# Editing a nanobody against a TfoX C-terminal domain

The target was a TfoX C-terminal domain-containing protein from Pseudomonadota, possibly just one domain of it, and the binder was a 126-residue nanobody. All structures and effects described here came from computation, not from experiment.

Target sequence: MAAENGRLFPGIGPKSGEMLRAAGITSLPQFRELGSVRAYVMVKRAARENPSLNFKPSLNFLWGLEGLLTGEHWRDIAKNERTSLLLALEEAERNRSSS

Starting nanobody: QVQLQESGGGLVQAGGSLRLSCAASGGTLLVATMAWFRQAPGKAREFAAGIRVSSGRTDYEDSVKGRFTISRDNAKNTMYLQMNSLKPEDTAVYYCAAKLYTSGSGGRTESYYDYWGKGTQVTVSS

Predicted structure:
């Protein structure tokens, strides 16, 4: 399946798709099961553990992931859901650290 | 931790209307989606309607589309289901459910919903 002709994650950029794949997230159903916050944490971990990947996942990446789930534009996510997503991210990172 | 409490169930004649309420309390800032599921006698619990808290976008199972309306009062953290043109097949226990931003996001799939109310009975007589 060619990445340029049939992206696994339509609606986000090719770099964002590569970050998901590098984190072991290789299909839309898998991504939907994980959700944006857990997927984002997994990509941050992949970037930390594999510096040669040269990934710098930003908050724009998080807004984009949530937009992929909901169909909303990432700018609307950033405007309307920032506080809730940042709280959820903080919670997910706290729970991961304590496990 | 989110607590959910349904109300508004009861007995109604076919063709009638009923409005369900679900009050949410606790860590509601983390709630991404609220939904109504229903379980008819002898059947699996199924999605009926959902609403995204931030945008108000709605989703309806085909058999209720056009008859049911989901809405939310953000100030009261209360979700509503207005049920019109009720049919005997709508008879079920109706459950309020909440999905957090930290959870998976398969819109209609009950396993993605983290918190559930105890349910309220809706009975539609012919």
């Amino acid at each position: 399946m060619a990445a340029e002709n049939g992206r696994l994650f339509p609606g986000i950029g090719p770099k964002s798709g590569e970050m998901l794949r590098a984190a072991g997230i290789t299909s839309l159903p898998q991504f939907r099961e994980l959700g944006s916050v857990r997927a984002y944490v997994m990509v941050k971990r992949a970037a930390r553990e594999n510096p040669s990947l040269n990934f710098k996942p930003s908050l724009n990446f998080l807004w984009g992931l949530e937009g992929l789930l909901t169909g909303e534009h990432w700018r609307d996510i950033a405007k309307n859901e920032r506080t809730s997503l940042l709280l959820a991210l903080e919670e997910a990172e706290r729970n991961r650290s304590s496990s | 931790q989110v607590q959910l409490q349904e109300s508004g169930g009861g007995l109604v004649q076919a063709g009638g209307s009923l409005r369900l309420s679900c009050a949410a309390s606790g860590g509601t800032l983390l709630v991404a989606t609220m939904a109504w599921f229903r379980q008819a006698p002898g059947k699996a619990r199924e999605f009926a309607a959902g609403i995204r808290v931030s945008s108000g976008r709605t989703d309806y199972e085909d058999s209720v589309k056009g008859r049911f309306t989901i809405s939310r009062d953000n100030a009261k953290n209360t979700m509503y289901l207005q049920m019109n043109s009720l049919k005997p097949e709508d008879t079920a226990v109706y459950y309020c459910a909440a999905k957090l931003y930290t959870s998976g996001s398969g819109g209609r799939t009950e396993s993605y919903y983290d918190y559930w109310g105890k349910g309220t009975q809706v009975t539609v007589s012919s």

Residues are numbered sequentially along each chain, not by an antibody scheme. The starting design set all three binding loops against a mostly helical, acid-rich surface. In CDR1, Leu29 and Leu30 lay against the target's Leu87. In CDR2, Arg52, Ser54 and Arg57 made polar contacts among the target's Glu66, Thr70, Glu72 and Glu81. CDR3 placed Tyr101 in the middle of the site and reached out to the target's Arg32, Glu33 and Leu69.

Each candidate was made from the best design so far, called the parent sequence, and compared with it. Edited residues always belong to the nanobody.

1. Thr109 to Ile changed a CDR3 residue with no steady target contact. The modeled complex suggested essentially unchanged binding, and the parent sequence stayed. Ile made no steady contact either, and the nanobody's Arg57 stopped packing against the target's Glu72 at no apparent cost.

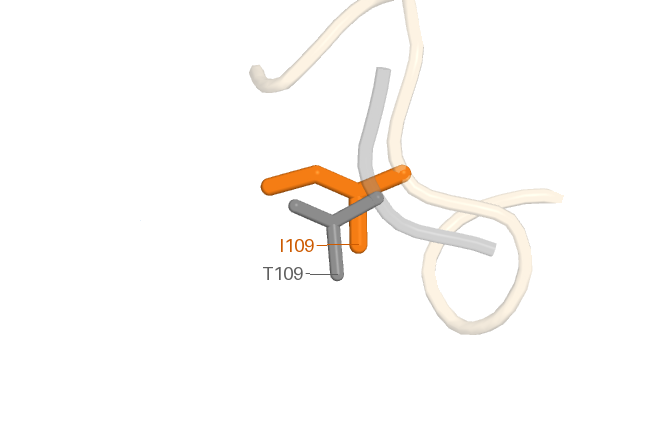
Thr109 to Ile, with no target residue near enough to draw; close-ups show old side chains in gray, new ones in orange and target residues in blue. Each close-up shows one of several predicted models, with close polar atoms joined by dashes; the discussion ignores those that don't recur across predictions.

2. Leu29 to Gln came with Thr102 to Trp. Leu29 had touched the target's Leu87 and made a backbone hydrogen bond to Ser84, while Thr102 had rested on Ala88. Grafting in the pair greatly loosened the predicted grip, and no reliable pose emerged. Lost hydrophobic contact or crowding by Trp could have been responsible.

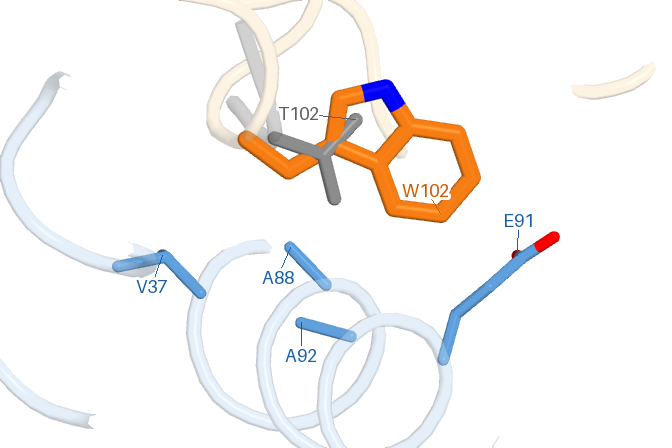
Thr102 to Trp, beside the target's Val37, Ala88, Glu91 and Ala92.

3. Thr28 to Ile and Leu100 to Ser altered CDR1 and CDR3 residues that lacked steady target contacts. This candidate was predicted to engage the target more strongly and became the parent sequence. Neither new residue made steady contact, and the nanobody's Arg57 lost its packing on Glu72, so the contacts did not explain the gain.

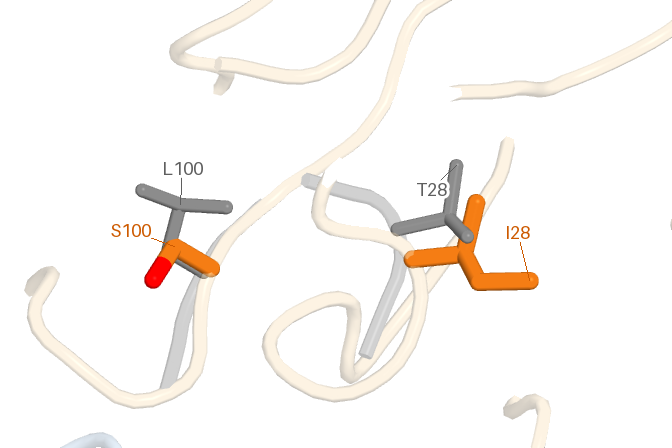
Thr28 to Ile and Leu100 to Ser, with no target residue in drawing range.

4. Leu29 to Phe enlarged the side chain lying on the target's Leu87. The candidate was expected to bind less tightly and was dropped. The backbone bond to Ser84 survived, but the Leu87 contact disappeared, suggesting that branched leucine fitted this spot better than a flat ring.

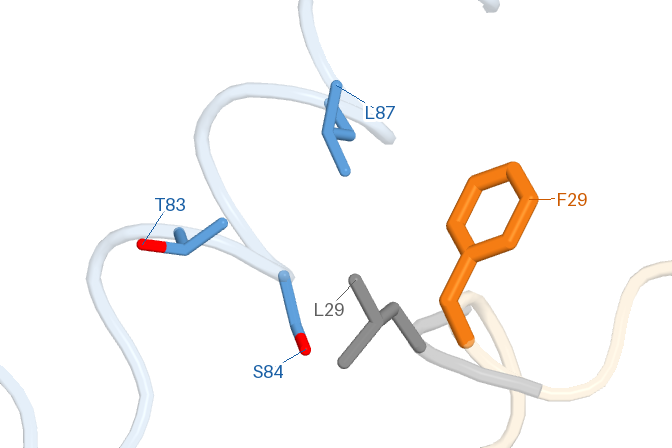
Leu29 to Phe, near the target's Thr83, Ser84 and Leu87.

5. Leu29 to Tyr, Tyr101 to His and Gly104 to Met came together. Leu29 had sat on the target's Leu87, and Gly104 had grazed the stretch from Arg32 to Gly35. Tyr101 had packed against Glu66, Glu81, Ser84 and Leu85, hydrogen bonding to Glu81. The combination seemed highly unfavorable to predicted binding, leaving the pose uncertain. A ring at 29 had already fared poorly, and the smaller His may have filled Tyr's place badly.

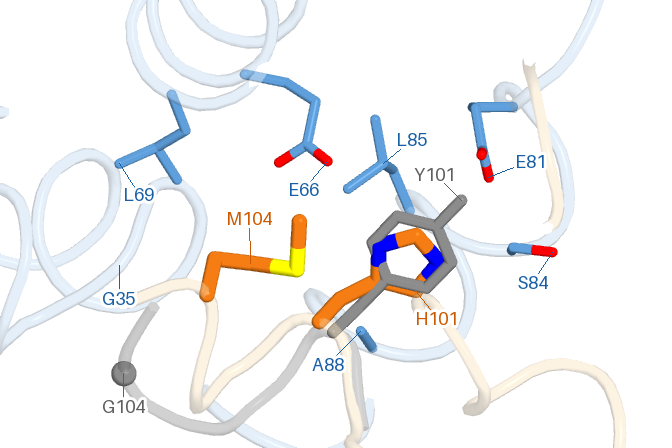
Tyr101 to His and Gly104 to Met, among target residues including Gly35, Glu66, Glu81 and Leu85.

6. Arg57 to Gln, Tyr101 to Asn and Tyr112 to Thr replaced three contacting residues. Arg57 had bonded to the target's Thr70 backbone and formed a salt bridge with Glu72, Tyr101 had filled the center, and Tyr112 had packed and hydrogen bonded against Glu33. With these edits applied, computed binding fell steeply and no dependable pose remained. Losing two aromatic rings and a charge probably removed too much at once.

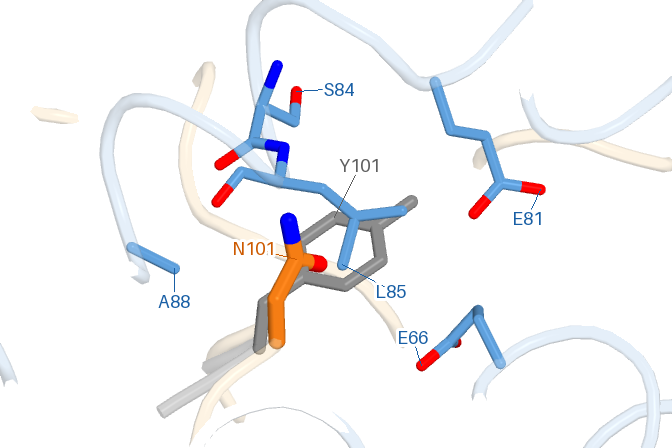
Tyr101 to Asn, overlaid on the earlier design's pose beside the target's Glu66, Glu81, Ser84, Leu85 and Ala88.

7. Arg57 to Ser shortened the side chain that reached the target's Thr70 and Glu72. The model suggested about the same binding, so the parent sequence stayed. Ser made no steady contact, but the nanobody's Arg52 picked up a salt bridge with Glu72, which may have compensated.

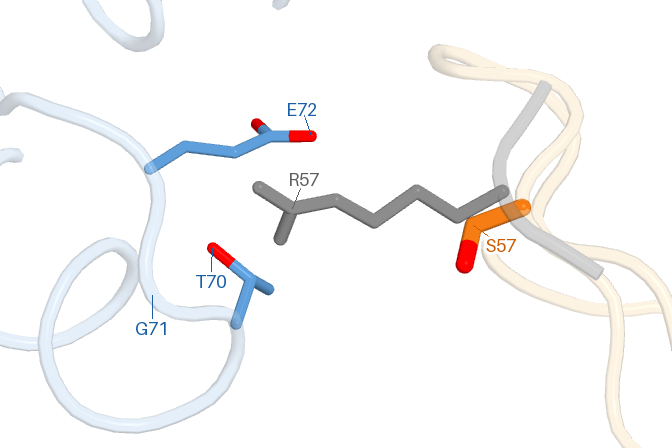
Arg57 to Ser, near the target's Thr70, Gly71 and Glu72.

8. Ser105 to Asp changed a residue that touched the target's Leu69 and shared a backbone-to-backbone hydrogen bond with Arg32. This edit improved the predicted grip and was carried forward. The contacts stayed the same. A negative charge near Arg32 may have helped, although no salt bridge appeared.

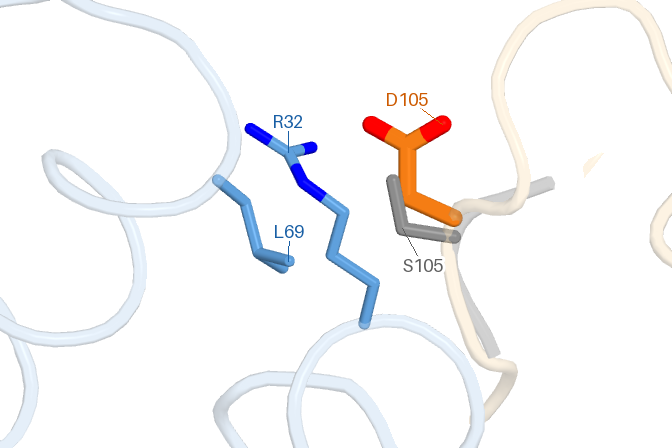
Ser105 to Asp, with the target's Arg32 and Leu69.

9. Gly107 to Met added a side chain at a CDR3 position without steady target contact. The candidate engaged the target far less strongly in the prediction and had no trustworthy pose. Glycine permits backbone shapes that other residues resist, so the loop may have needed it to sit correctly.

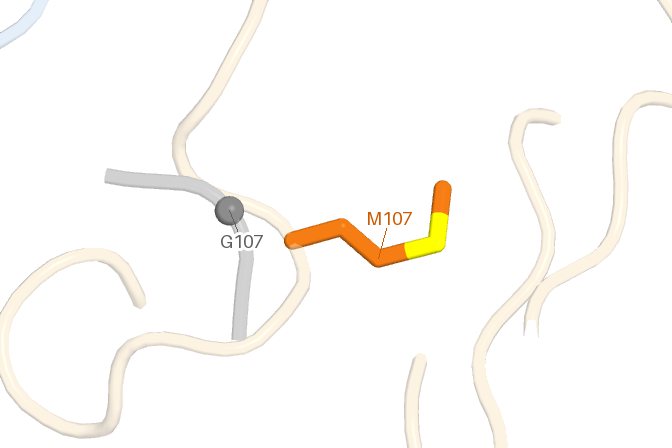
Gly107 to Met, overlaid on the earlier design's pose, with no target residue close enough to show.

10. Thr33 to Asp accompanied Asp105 to Ser. Thr33 had no steady contact, while Asp105 had met the target's Arg32 and Leu69. Weaker binding was expected, and the edits were dropped. Asp33 made no steady contact, and Ser105 kept both. Undoing the previous gain at 105 could have explained the decline by itself.

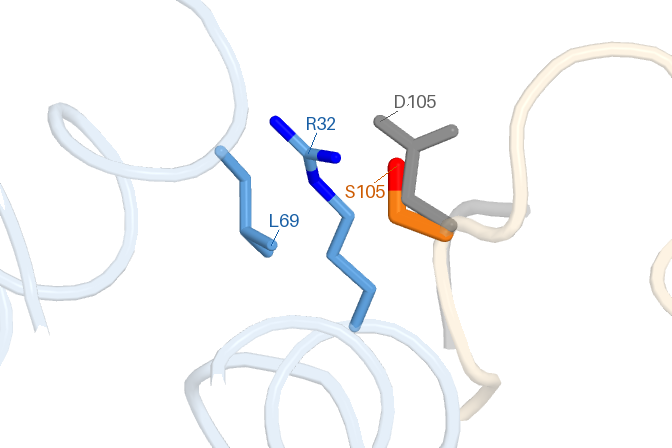
Asp105 to Ser, beside the target's Arg32 and Leu69.

11. Val31 to Ile, at another CDR1 position without steady contact, was also paired with Asp105 to Ser beside the target's Arg32 and Leu69. The pair appeared unfavorable to modeled binding. Contacts at both positions were unchanged, and again the return to Ser obscured any effect of its companion edit.

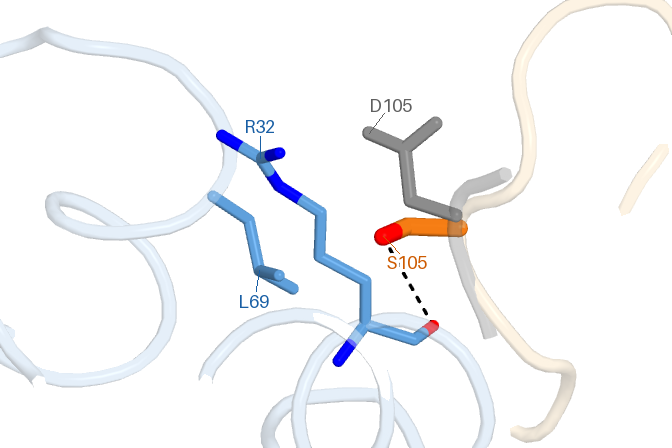
Asp105 to Ser in this candidate, next to the target's Arg32 and Leu69.

12. Tyr101 to Asn, Gly104 to Tyr and Tyr112 to Lys altered the central ring, the glycine skimming the target's Arg32 to Gly35, and the ring on Glu33. With all three applied, predicted binding dropped sharply, and the nanobody could not be placed reliably. Lys might have paired with Glu33, but any such benefit was apparently outweighed, perhaps by the lost rings or added bulk at 104.

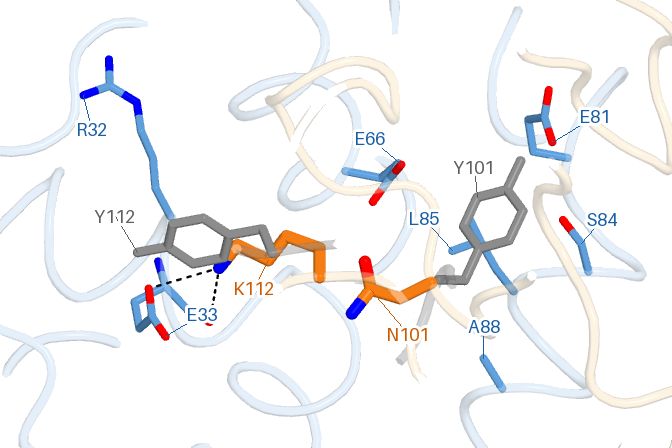
Tyr101 to Asn and Tyr112 to Lys, with target residues including Arg32, Glu33, Glu66 and Glu81.

13. Arg52 to His, Arg57 to Asn and Gly104 to Ser came next. Arg52 had formed salt bridges with the target's Glu66 and Glu81 and touched Thr70, Arg57 had bonded to the Thr70 backbone, and Gly104 had brushed Arg32 to Gly35. The modeling suggested much looser binding, with no clear pose. Removing both arginines probably left the acidic patch without a partner, though the glycine edit may also have mattered.

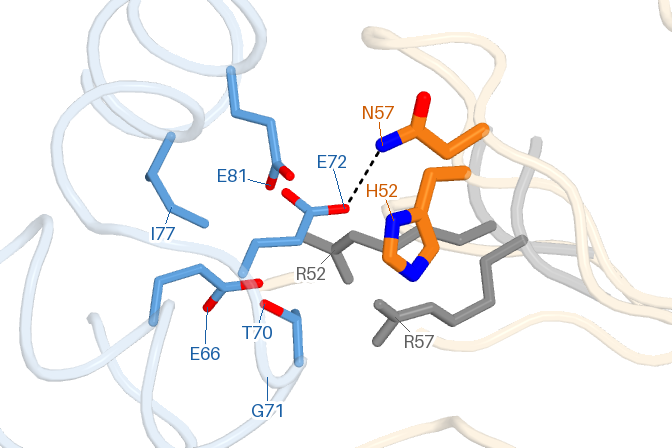
Arg52 to His and Arg57 to Asn, facing target residues including Glu66, Thr70, Glu72 and Glu81.

14. Thr102 to Tyr, Ser103 to Thr and Asp105 to Ser changed residues that had respectively rested on the target's Ala88, grazed Leu34 and Gly35, and met Arg32 and Leu69. Grafting them in loosened the computed grip considerably. Tyr102 lay on Ala92 instead, and Thr103 still made only glancing contact. Ser105 kept its Arg32 bond but lost Leu69, and Arg57 lost its bond to Thr70. The larger side chains may have nudged the nanobody out of position.

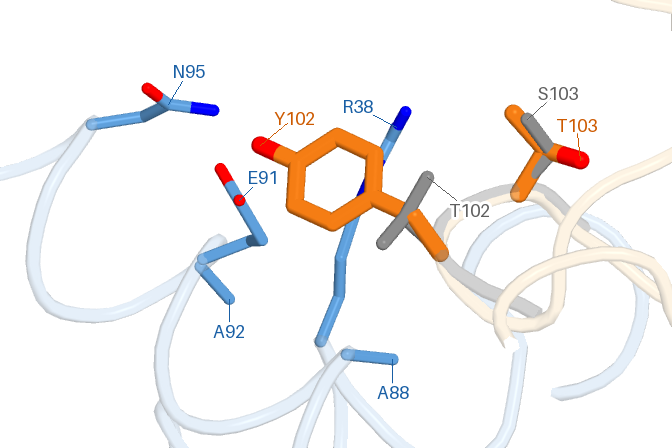
Thr102 to Tyr and Ser103 to Thr, near the target's Arg38, Ala88, Glu91, Ala92 and Asn95.

15. Leu30 to Met, Thr102 to Asp and Asp105 to Tyr replaced residues touching the target's Leu87 and Ala88, Ala88 alone, and Arg32 and Leu69, respectively. The candidate was predicted to engage much less strongly, and its placement was uncertain. An acid near the target's Glu91 or a bulky ring at 105 might have been the cause.

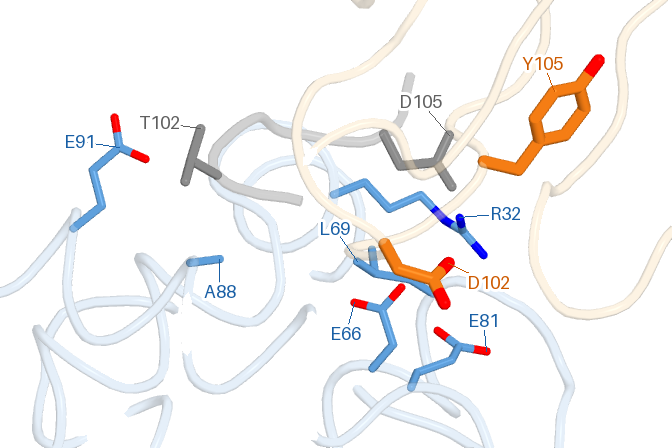
Asp105 to Tyr and Thr102 to Asp, overlaid on the earlier design's pose near target residues including Arg32, Leu69, Ala88 and Glu91.

16. Asp105 to Ser came with Tyr112 to Phe and Asp114 to Asn. Asp105 had met the target's Arg32 and Leu69, Tyr112 had packed on Glu33, and Asp114 had no steady contact. The candidate was expected to bind more tightly and became the parent sequence. Ser105 kept its contacts and added a hydrogen bond to the Arg32 backbone, Phe112 stayed on Glu33, and Asn114 made no steady contact. Shedding two negative charges may have suited this acidic surface, but no single edit could be credited, especially as Asp had earlier beaten Ser at 105.

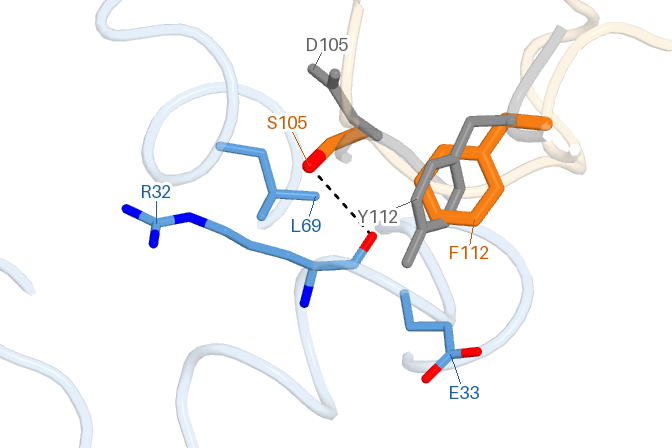
Asp105 to Ser and Tyr112 to Phe, with the target's Arg32, Glu33 and Leu69.

Candidate 16 was the best design overall, with a confidently modeled interface and far better predicted binding than the start. It carried Thr28 to Ile, Leu100 to Ser, Tyr112 to Phe and Asp114 to Asn, with position 105 back at its original Ser.

Final nanobody: QVQLQESGGGLVQAGGSLRLSCAASGGILLVATMAWFRQAPGKAREFAAGIRVSSGRTDYEDSVKGRFTISRDNAKNTMYLQMNSLKPEDTAVYYCAAKSYTSGSGGRTESFYNYWGKGTQVTVSS

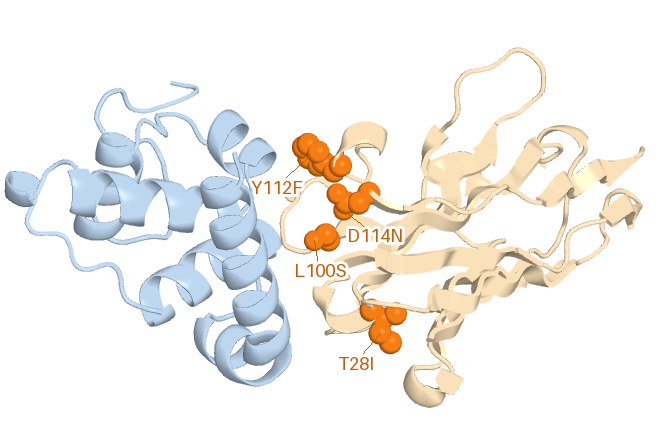
The whole final complex, with the target pale blue, the binder pale orange and side chains that differ from the start as orange spheres.

For this target, the predictions favored keeping the core contacts and editing around them. That core was the nanobody's Tyr101 against the target's Glu66, Glu81, Ser84 and Leu85, with Arg52 pairing with both glutamates and Ser54 hydrogen bonding to Glu81. Tyr101 and Arg52 were only ever replaced alongside other residues, so their importance was inferred. Arg57 was more dispensable.

Around the core, the predictions favored leucines at 29 and 30 against the target's Leu87, a compact Thr102 on Ala88, a small Ser or Asp at 105 beside Arg32 and Leu69, and an aromatic ring at 112 on Glu33. They argued most directly against Phe at 29 and Met in place of Gly107. Large rings at 102 or 105 and replacements for Gly104 also appeared only in candidates with much weaker predicted binding, though always together with other edits.